Client: How does a binder grip a site made of exposed backbone, aromatic rings and a few lysines? My target is a DUF5776 domain-containing protein from Bacillales.

The target sequence is: PRKVKTLVQCDLYNSVDFTEKHKTGGTYPPGTIFTISGMGKTKGGTPRLKTKSGYYLTANTKFVKKI

My starting nanobody is: EVQLVESGGGLVQPGGSLRLSCAASDYTLSTSAVGWYRQAPGKGREFVAAIDDDGDTYYADSVKGRFTISRDNSKNTVYLQMNSLRAEDTAVYYCAAHDYSKNVKIYWGQGTQVTVSS

Folding the sequences together gives this model.
Amino acid sequence: PRKVKTLVQCDLYNSVDFTEKHKTGGTYPPGTIFTISGMGKTKGGTPRLKTKSGYYLTANTKFVKKI
Amino acid sequence: EVQLVESGGGLVQPGGSLRLSCAASDYTLSTSAVGWYRQAPGKGREFVAAIDDDGDTYYADSVKGRFTISRDNSKNTVYLQMNSLRAEDTAVYYCAAHDYSKNVKIYWGQGTQVTVSS
């Protein structure tokens, strides 16, 4: 998907691994729009959305919606 | 320091119109995604409308067709035109801006009160 909207508060990460050390500090309320440039995966196969700036966002459809 | 300042709120009768402004200092809105949020007493902050850095617009279902978001880059200002106002639109309205290509911070204004009452 080219753009997604957050359904809940979401964080941006500088890695596909969503640990505390990889949080960018950016946190975004429900309704935030992100432009998606690609996908990444964790070592265990969990997909992640790659935003146009290179940071990662959850791909979980409970937390984001394609628009 | 980055500041977002909302203005244009007030008291209006049902069916009326208001235009809210969100003006930025020390921050460029033309490259930012800008959103309007509102919070009624005792409720959580809810999404109202957004304009992204490409200029595409997005609206909550409850306001679609009545509210229009726009951006004037020459004034570094985003507007929310609110038509056909209803009592349930009563809330404090906040603007928020971010340009995650520059940094990951989201900036919030202090809010402007909109009261729709007969």
């Amino acid at each position: 998907p080219r753009k997604v909207k957050t359904l809940v508060q979401c964080d941006l990460y500088n890695s596909v691994d969503f640990t505390e050390k990889h949080k960018t500090g950016g946190t975004y309320p429900p309704g935030t729009i992100f432009t998606i440039s690609g996908m990444g995966k964790t070592k265990g196969g969990t997909p992640r959305l790659k935003t146009k700036s290179g940071y990662y966002l959850t791909a979980n459809t409970k937390f984001v919606k394609k628009i | 320091e980055v500041q977002l300042v909302e203005s244009g709120g007030g008291l209006v009768q049902p069916g009326g119109s208001l235009r809210l402004s969100c003006a930025a200092s020390d921050y460029t809105l033309s490259t930012s995604a800008v959103g309007w949020y509102r919070q009624a007493p005792g409720k959580g902050r809810e999404f109202v409308a957004a304009i992204d850095d490409d200029g595409d617009t997005y609206y909550a279902d409850s306001v679609k067709g009545r509210f229009t978001i726009s951006r004037d880059n020459s004034k570094n200002t985003v507007y929310l035109q609110m038509n056909s106002l209803r009592a349930e639109d009563t809330a404090v309205y906040y603007c928020a801006a971010h340009d995650y290509s520059k940094n990951v911070k989201i900036y919030w204004g202090q809010g402007t009160q909109v009261t729709v009452s007969s």

Consultant: It has to combine close packing with polar partners. Numbering each chain sequentially, rather than by an antibody scheme, the binder's CDR2 aspartates pair with target K3 and K52. Its CDR3 lies around target Y28, while framework residues cover target P29 and G31. Every structure and outcome here is a computed prediction, untested by experiment.

Client: Would swapping the starting design for the mutant with K to H at position 105 improve predicted binding?

Consultant: No, it's a lateral change, so the starting design stays the current lead. This CDR3 lysine has no steady target contact, and histidine only grazes target Y28, apparently too lightly to matter.

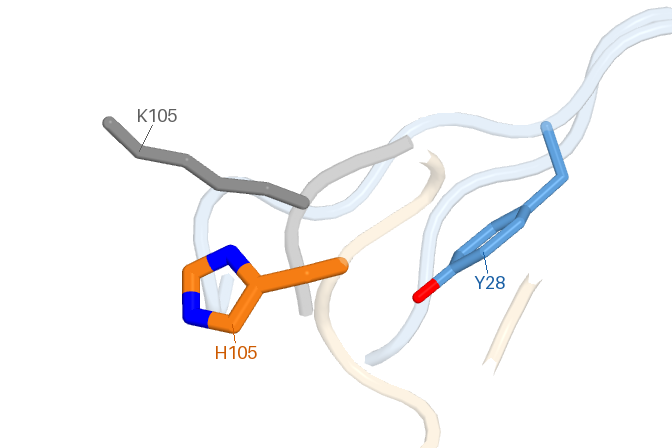
K to H at position 105 beside target Y28, with the old side chain gray, the new one orange and the target blue. Here and below, any dashes link polar atoms that lie close in one sampled model; the text counts only contacts that most of the models share.

Client: Weaker or stronger: H to F at position 98 together with I to T at position 106?

Consultant: Much stronger in the prediction, and this becomes the current lead. Both sit in CDR3. Phenylalanine keeps histidine's packing on target Y28 and T32 and adds P29. Threonine still touches P29 and adds a hydrogen bond to the target's T27 backbone. Nearby, binder Y100 gains packing on target Y28 and T32, and a backbone hydrogen bond to Y28 appears at binder D99 while one disappears at V104. A nonpolar ring and a hydroxyl plausibly suit their surroundings, but this pair cannot divide the credit.

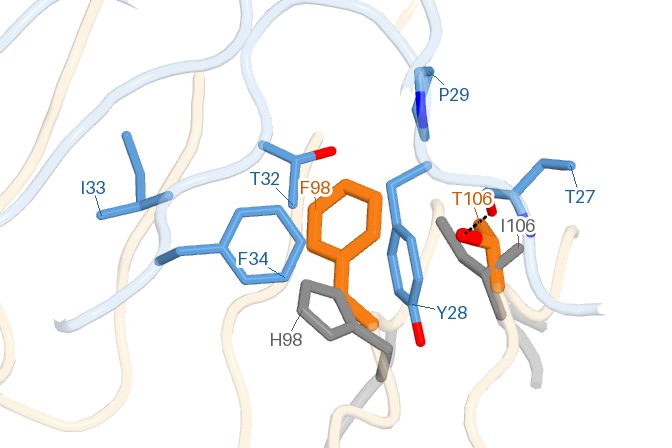
H to F at position 98 and I to T at position 106, with target T27, Y28, P29 and T32.

Client: Does predicted binding survive V to P at position 104 intact?

Consultant: Yes, and it improves, so proline is carried forward. It gives up valine's contact with target L12 but keeps the packing on T24 and Y55 and the backbone hydrogen bond with G26. Binder S101 gains a backbone hydrogen bond to target Y55. Proline may hold CDR3 in a shape that fits.

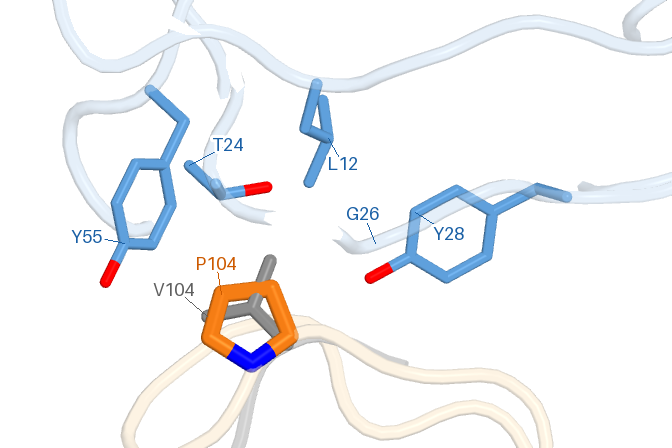
V to P at position 104, with target L12, T24, G26 and Y55.

Client: Would P to I at position 104, with T to L at position 106, help or hurt?

Consultant: Hurt badly, by the prediction. Isoleucine reaches target L12 and trades the G26 backbone bond for one to Y28. Leucine packs on target Y28 and P29 but loses the T27 bond. Binder F98 shifts from target P29 and T32 toward F34, and binder Y37 loses its bond to the target's P30 backbone. The added bulk seems to unsettle the neighbors.

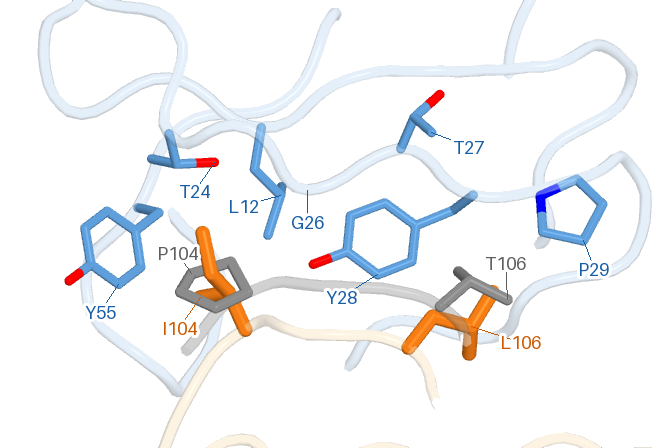
P to I at position 104 and T to L at position 106, with target L12, G26, T27, Y28 and P29.

Client: Would the mutant with Y to K at position 100 be an upgrade on the current lead?

Consultant: Yes, a predicted improvement, and it takes over as the current lead. This CDR3 lysine keeps tyrosine's packing on target Y28 and F34 and its hydrogen bond to the I33 backbone, losing only T32. Lysine's long carbon chain can lie against aromatic rings, though the contacts don't explain why it does better.

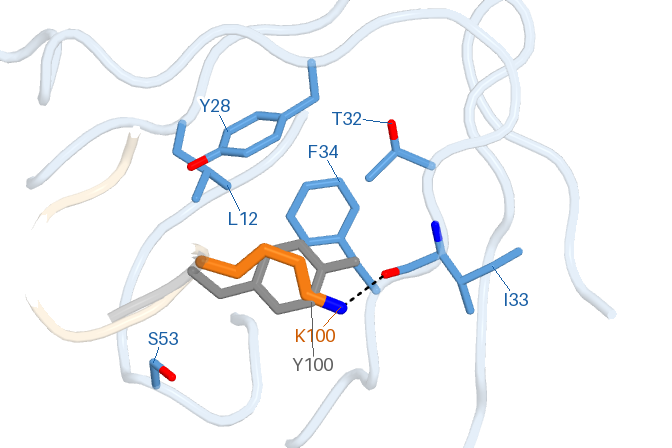
Y to K at position 100, with target Y28, T32, I33 and F34.

Client: Weaker or stronger: the binder with K to W at position 105?

Consultant: Much weaker, as modelled. In the current lead, K105 makes a backbone hydrogen bond to target Y28. Tryptophan keeps it and adds packing on target G25, so no lost contact accounts for the drop. A large nonpolar ring may be poorly suited here.

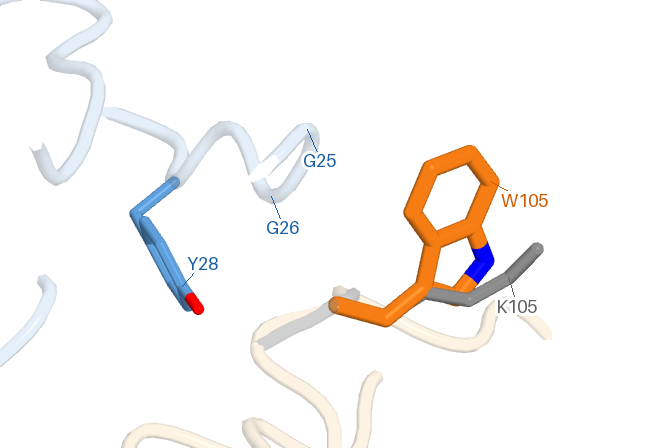
K to W at position 105, with target G25, G26 and Y28.

Client: Does binding hold up with F to S at position 98?

Consultant: No, it is predicted to weaken sharply. Phenylalanine spans target Y28, P29 and T32, whereas serine touches only Y28. Binder T106 picks up P29, but a small polar side chain probably leaves too much of this patch uncovered.

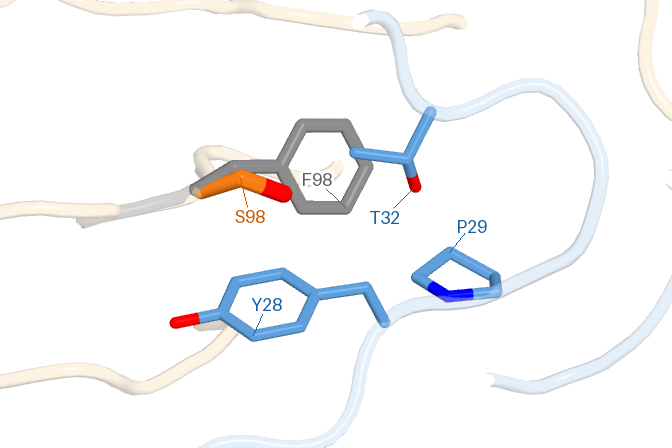
F to S at position 98, with target Y28, P29 and T32.

Client: Would K to I at position 105 help or hurt?

Consultant: Hurt, with a large predicted loss. The backbone bond to target Y28 remains, so the contacts again give no reason. Since tryptophan also fares poorly and histidine is tolerated in the starting design, this position may prefer a polar side chain.

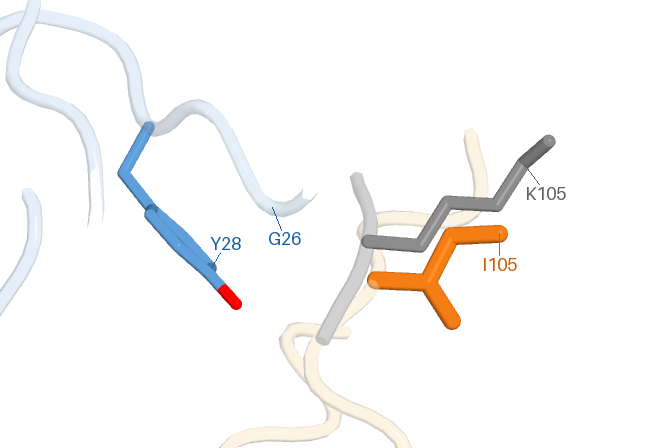
K to I at position 105, with target G26 and Y28.

Client: Would adopting S to N at position 101 improve on the current lead?

Consultant: No, it's a major computed setback. Asparagine keeps this CDR3 serine's backbone bond to target Y55, and also packs against and hydrogen bonds to target S53. Those additions don't explain a loss, though accommodating the larger side chain might strain the loop.

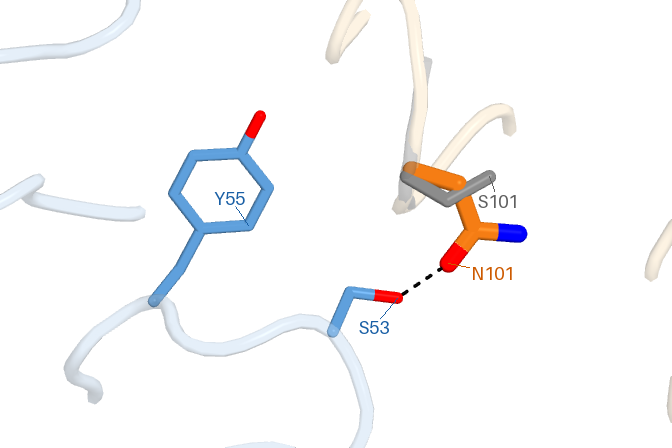
S to N at position 101, with target S53 and Y55.

Client: Weaker or stronger: the binder with D to Q at position 54?

Consultant: Far weaker, the prediction says. The CDR2 aspartate forms a salt bridge with target K3, while neutral glutamine finds no steady partner. Binder Y37, S101 and K105 also lose hydrogen bonds, despite new contacts at K102 and P104. The charge pair may help seat the whole binder.

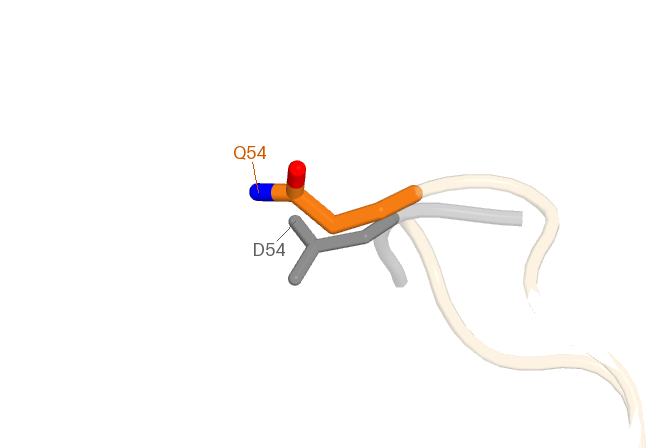
D to Q at position 54, with the old binder laid onto the new pose and no target residue close enough to draw.

Client: Does binding come through D to H at position 99 intact?

Consultant: No, it is expected to weaken greatly. Both residues make the same backbone bond to target Y28, and binder P104 gains target L12, so the contacts leave this unexplained. Aspartate might support CDR3's own shape.

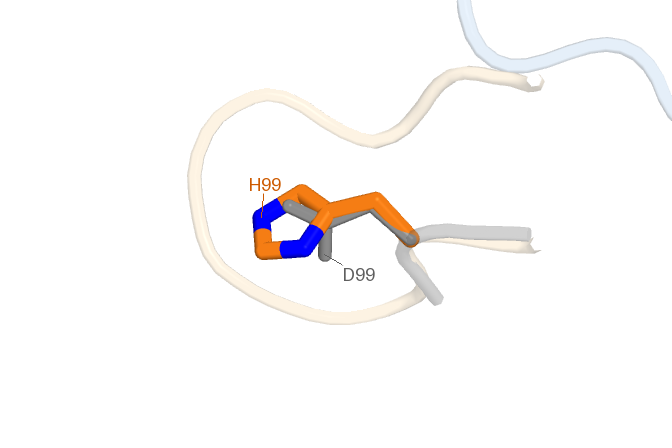
D to H at position 99, with no target residue close enough to draw.

Client: Would T to L at position 106, by itself, help or hurt?

Consultant: Hurt considerably, as modelled. Leucine packs on target P29 but has no hydroxyl to bond with the T27 backbone. Binder D54 gains a salt bridge with target K52, without rescuing the mutant. This suggests that threonine's hydrogen bond is worth more than nonpolar bulk here.

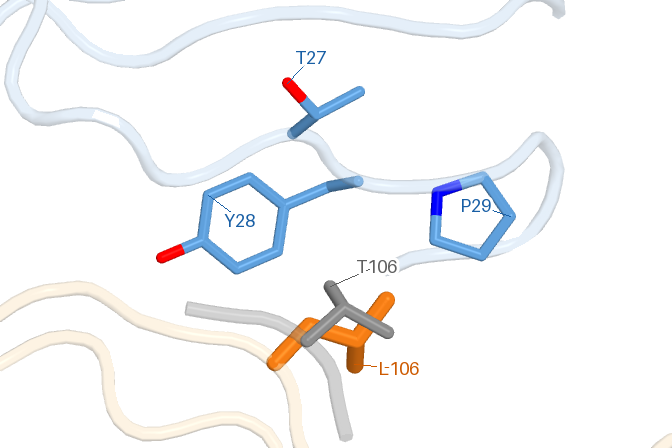
T to L at position 106, with target T27, Y28 and P29.

Client: Would trading the current lead for the mutant with D to N at position 56 be an improvement?

Consultant: No, a large predicted setback. This CDR2 aspartate also forms a salt bridge with target K3. Asparagine, similar in size but neutral, only brushes that lysine. Lost charge is a candidate explanation, though one substitution cannot establish it.

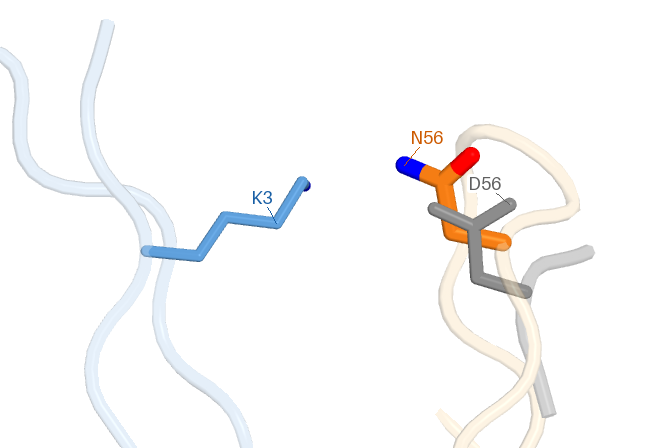
D to N at position 56, with target K3.

Client: Weaker or stronger: F to L at position 98 with K to E at position 100?

Consultant: Much weaker, by computation. Leucine touches the same target residues as phenylalanine: Y28, P29 and T32. Glutamate keeps F34 but leaves Y28 and the I33 backbone, hydrogen bonding to target T51 and S53 instead. Either the missing ring or the reversed charge could be responsible.

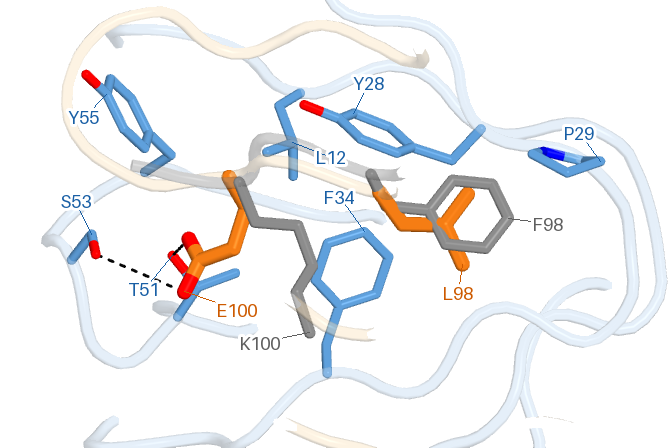
F to L at position 98 and K to E at position 100, with target Y28, P29, F34, T51 and S53.

Client: Does binding withstand F to S at position 98 plus P to L at position 104?

Consultant: No, predicted binding falls steeply. Serine again loses target P29 and T32. Leucine keeps T24 and Y55 but drops the G26 backbone bond, and binder S101 loses its bond to target Y55. Serine alone is already costly, so leucine's share is unclear.

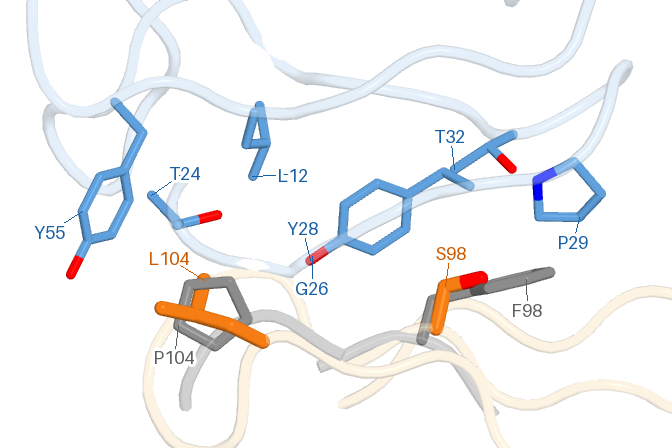
F to S at position 98 and P to L at position 104, with target T24, G26, Y28, P29 and Y55.

Client: Would P to I at position 104, alone, help or hurt?

Consultant: Hurt a great deal, in the model. Isoleucine keeps proline's contacts and adds packing on target L12 and G26, yet binder S101 loses its bond to target Y55. That bond is also absent with valine and leucine, which suggests proline contributes through loop shape.

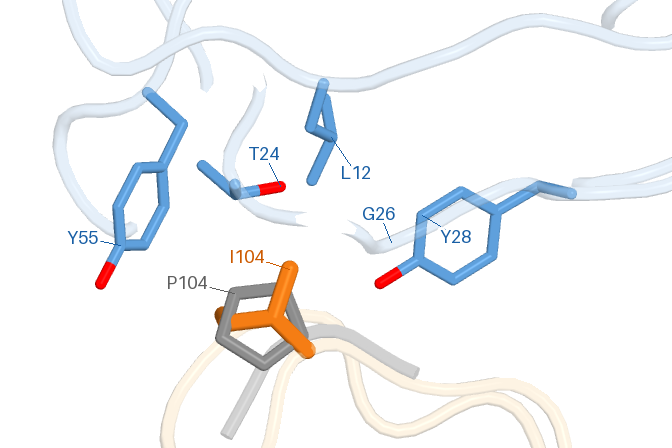
P to I at position 104, with target L12, T24, G26 and Y55.

Client: Would the mutant with K to V at position 100 and P to G at position 104 beat the current lead?

Consultant: No, it's a severe predicted setback. The complex is too uncertain to assign new contacts. Valine may be too short to replace lysine against target Y28 and F34, and glycine may loosen the loop beside T24 and Y55, but both are conjectures.

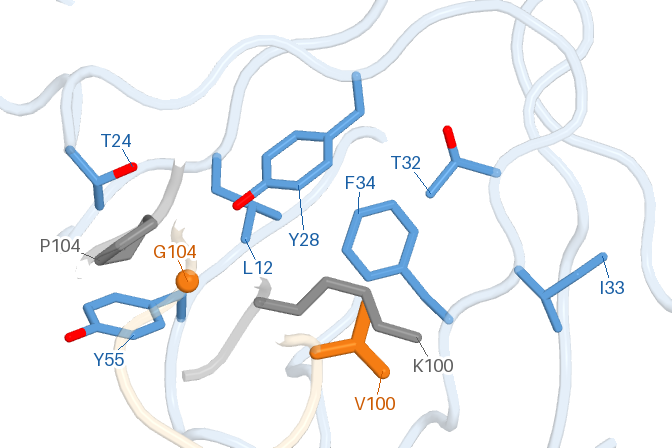
K to V at position 100 and P to G at position 104, with target T24, Y28, F34 and Y55.

Client: Weaker or stronger: the binder with D to Q at position 56?

Consultant: Neither, as predicted, so the current lead stays. Glutamine loses the salt bridge and makes only a glancing contact with target K3, just as asparagine does. Charge alone therefore cannot explain this position, and the contacts don't distinguish the two amides.

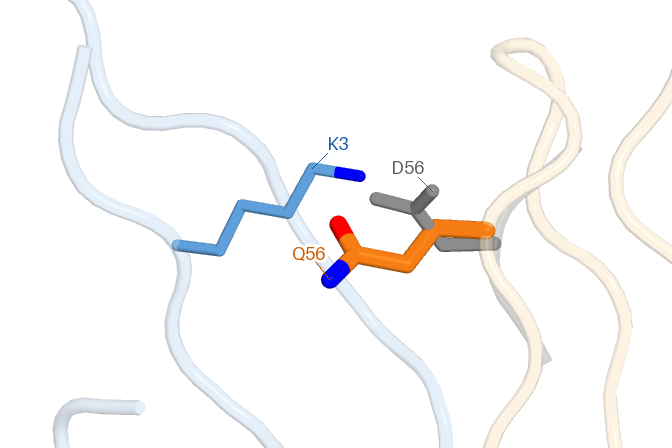
D to Q at position 56, with target K3.

Client: Which design comes out best overall?

Consultant: The one carrying H to F at position 98, Y to K at position 100, V to P at position 104 and I to T at position 106. It is predicted to bind far better than the start, with a confidently modelled interface.

Its sequence is: EVQLVESGGGLVQPGGSLRLSCAASDYTLSTSAVGWYRQAPGKGREFVAAIDDDGDTYYADSVKGRFTISRDNSKNTVYLQMNSLRAEDTAVYYCAAFDKSKNPKTYWGQGTQVTVSS

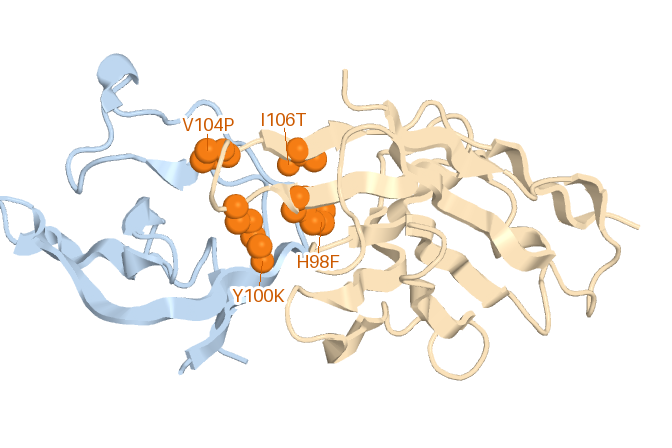
The whole final complex, with the target pale blue, the binder pale orange and side chains that differ from the start as orange spheres.

Client: What does this target want from a binder?

Consultant: The predictions favor a CDR3 with a broad nonpolar side chain at 98 over target Y28, P29 and T32, lysine at 100 against Y28 and F34, proline at 104 beside T24 and Y55, and threonine at 106 bonding to the T27 backbone. They also favor keeping binder D99, a small serine at 101 and a polar residue at 105.

In CDR2, binder D52, D54 and D56 surround target K3, with glutamine tolerated at 56 but not at 54. Binder Y37, F47, Y58 and W108 supply further packing, though no mutation tests them.

The predictions disfavor serine at 98, histidine at 99, asparagine at 56 or 101, and swapping in hydrophobic bulk at 104 through 106. Extra contacts alone are a poor guide here, and preserving CDR3's shape and its hydrogen bonds to the target appears to matter more.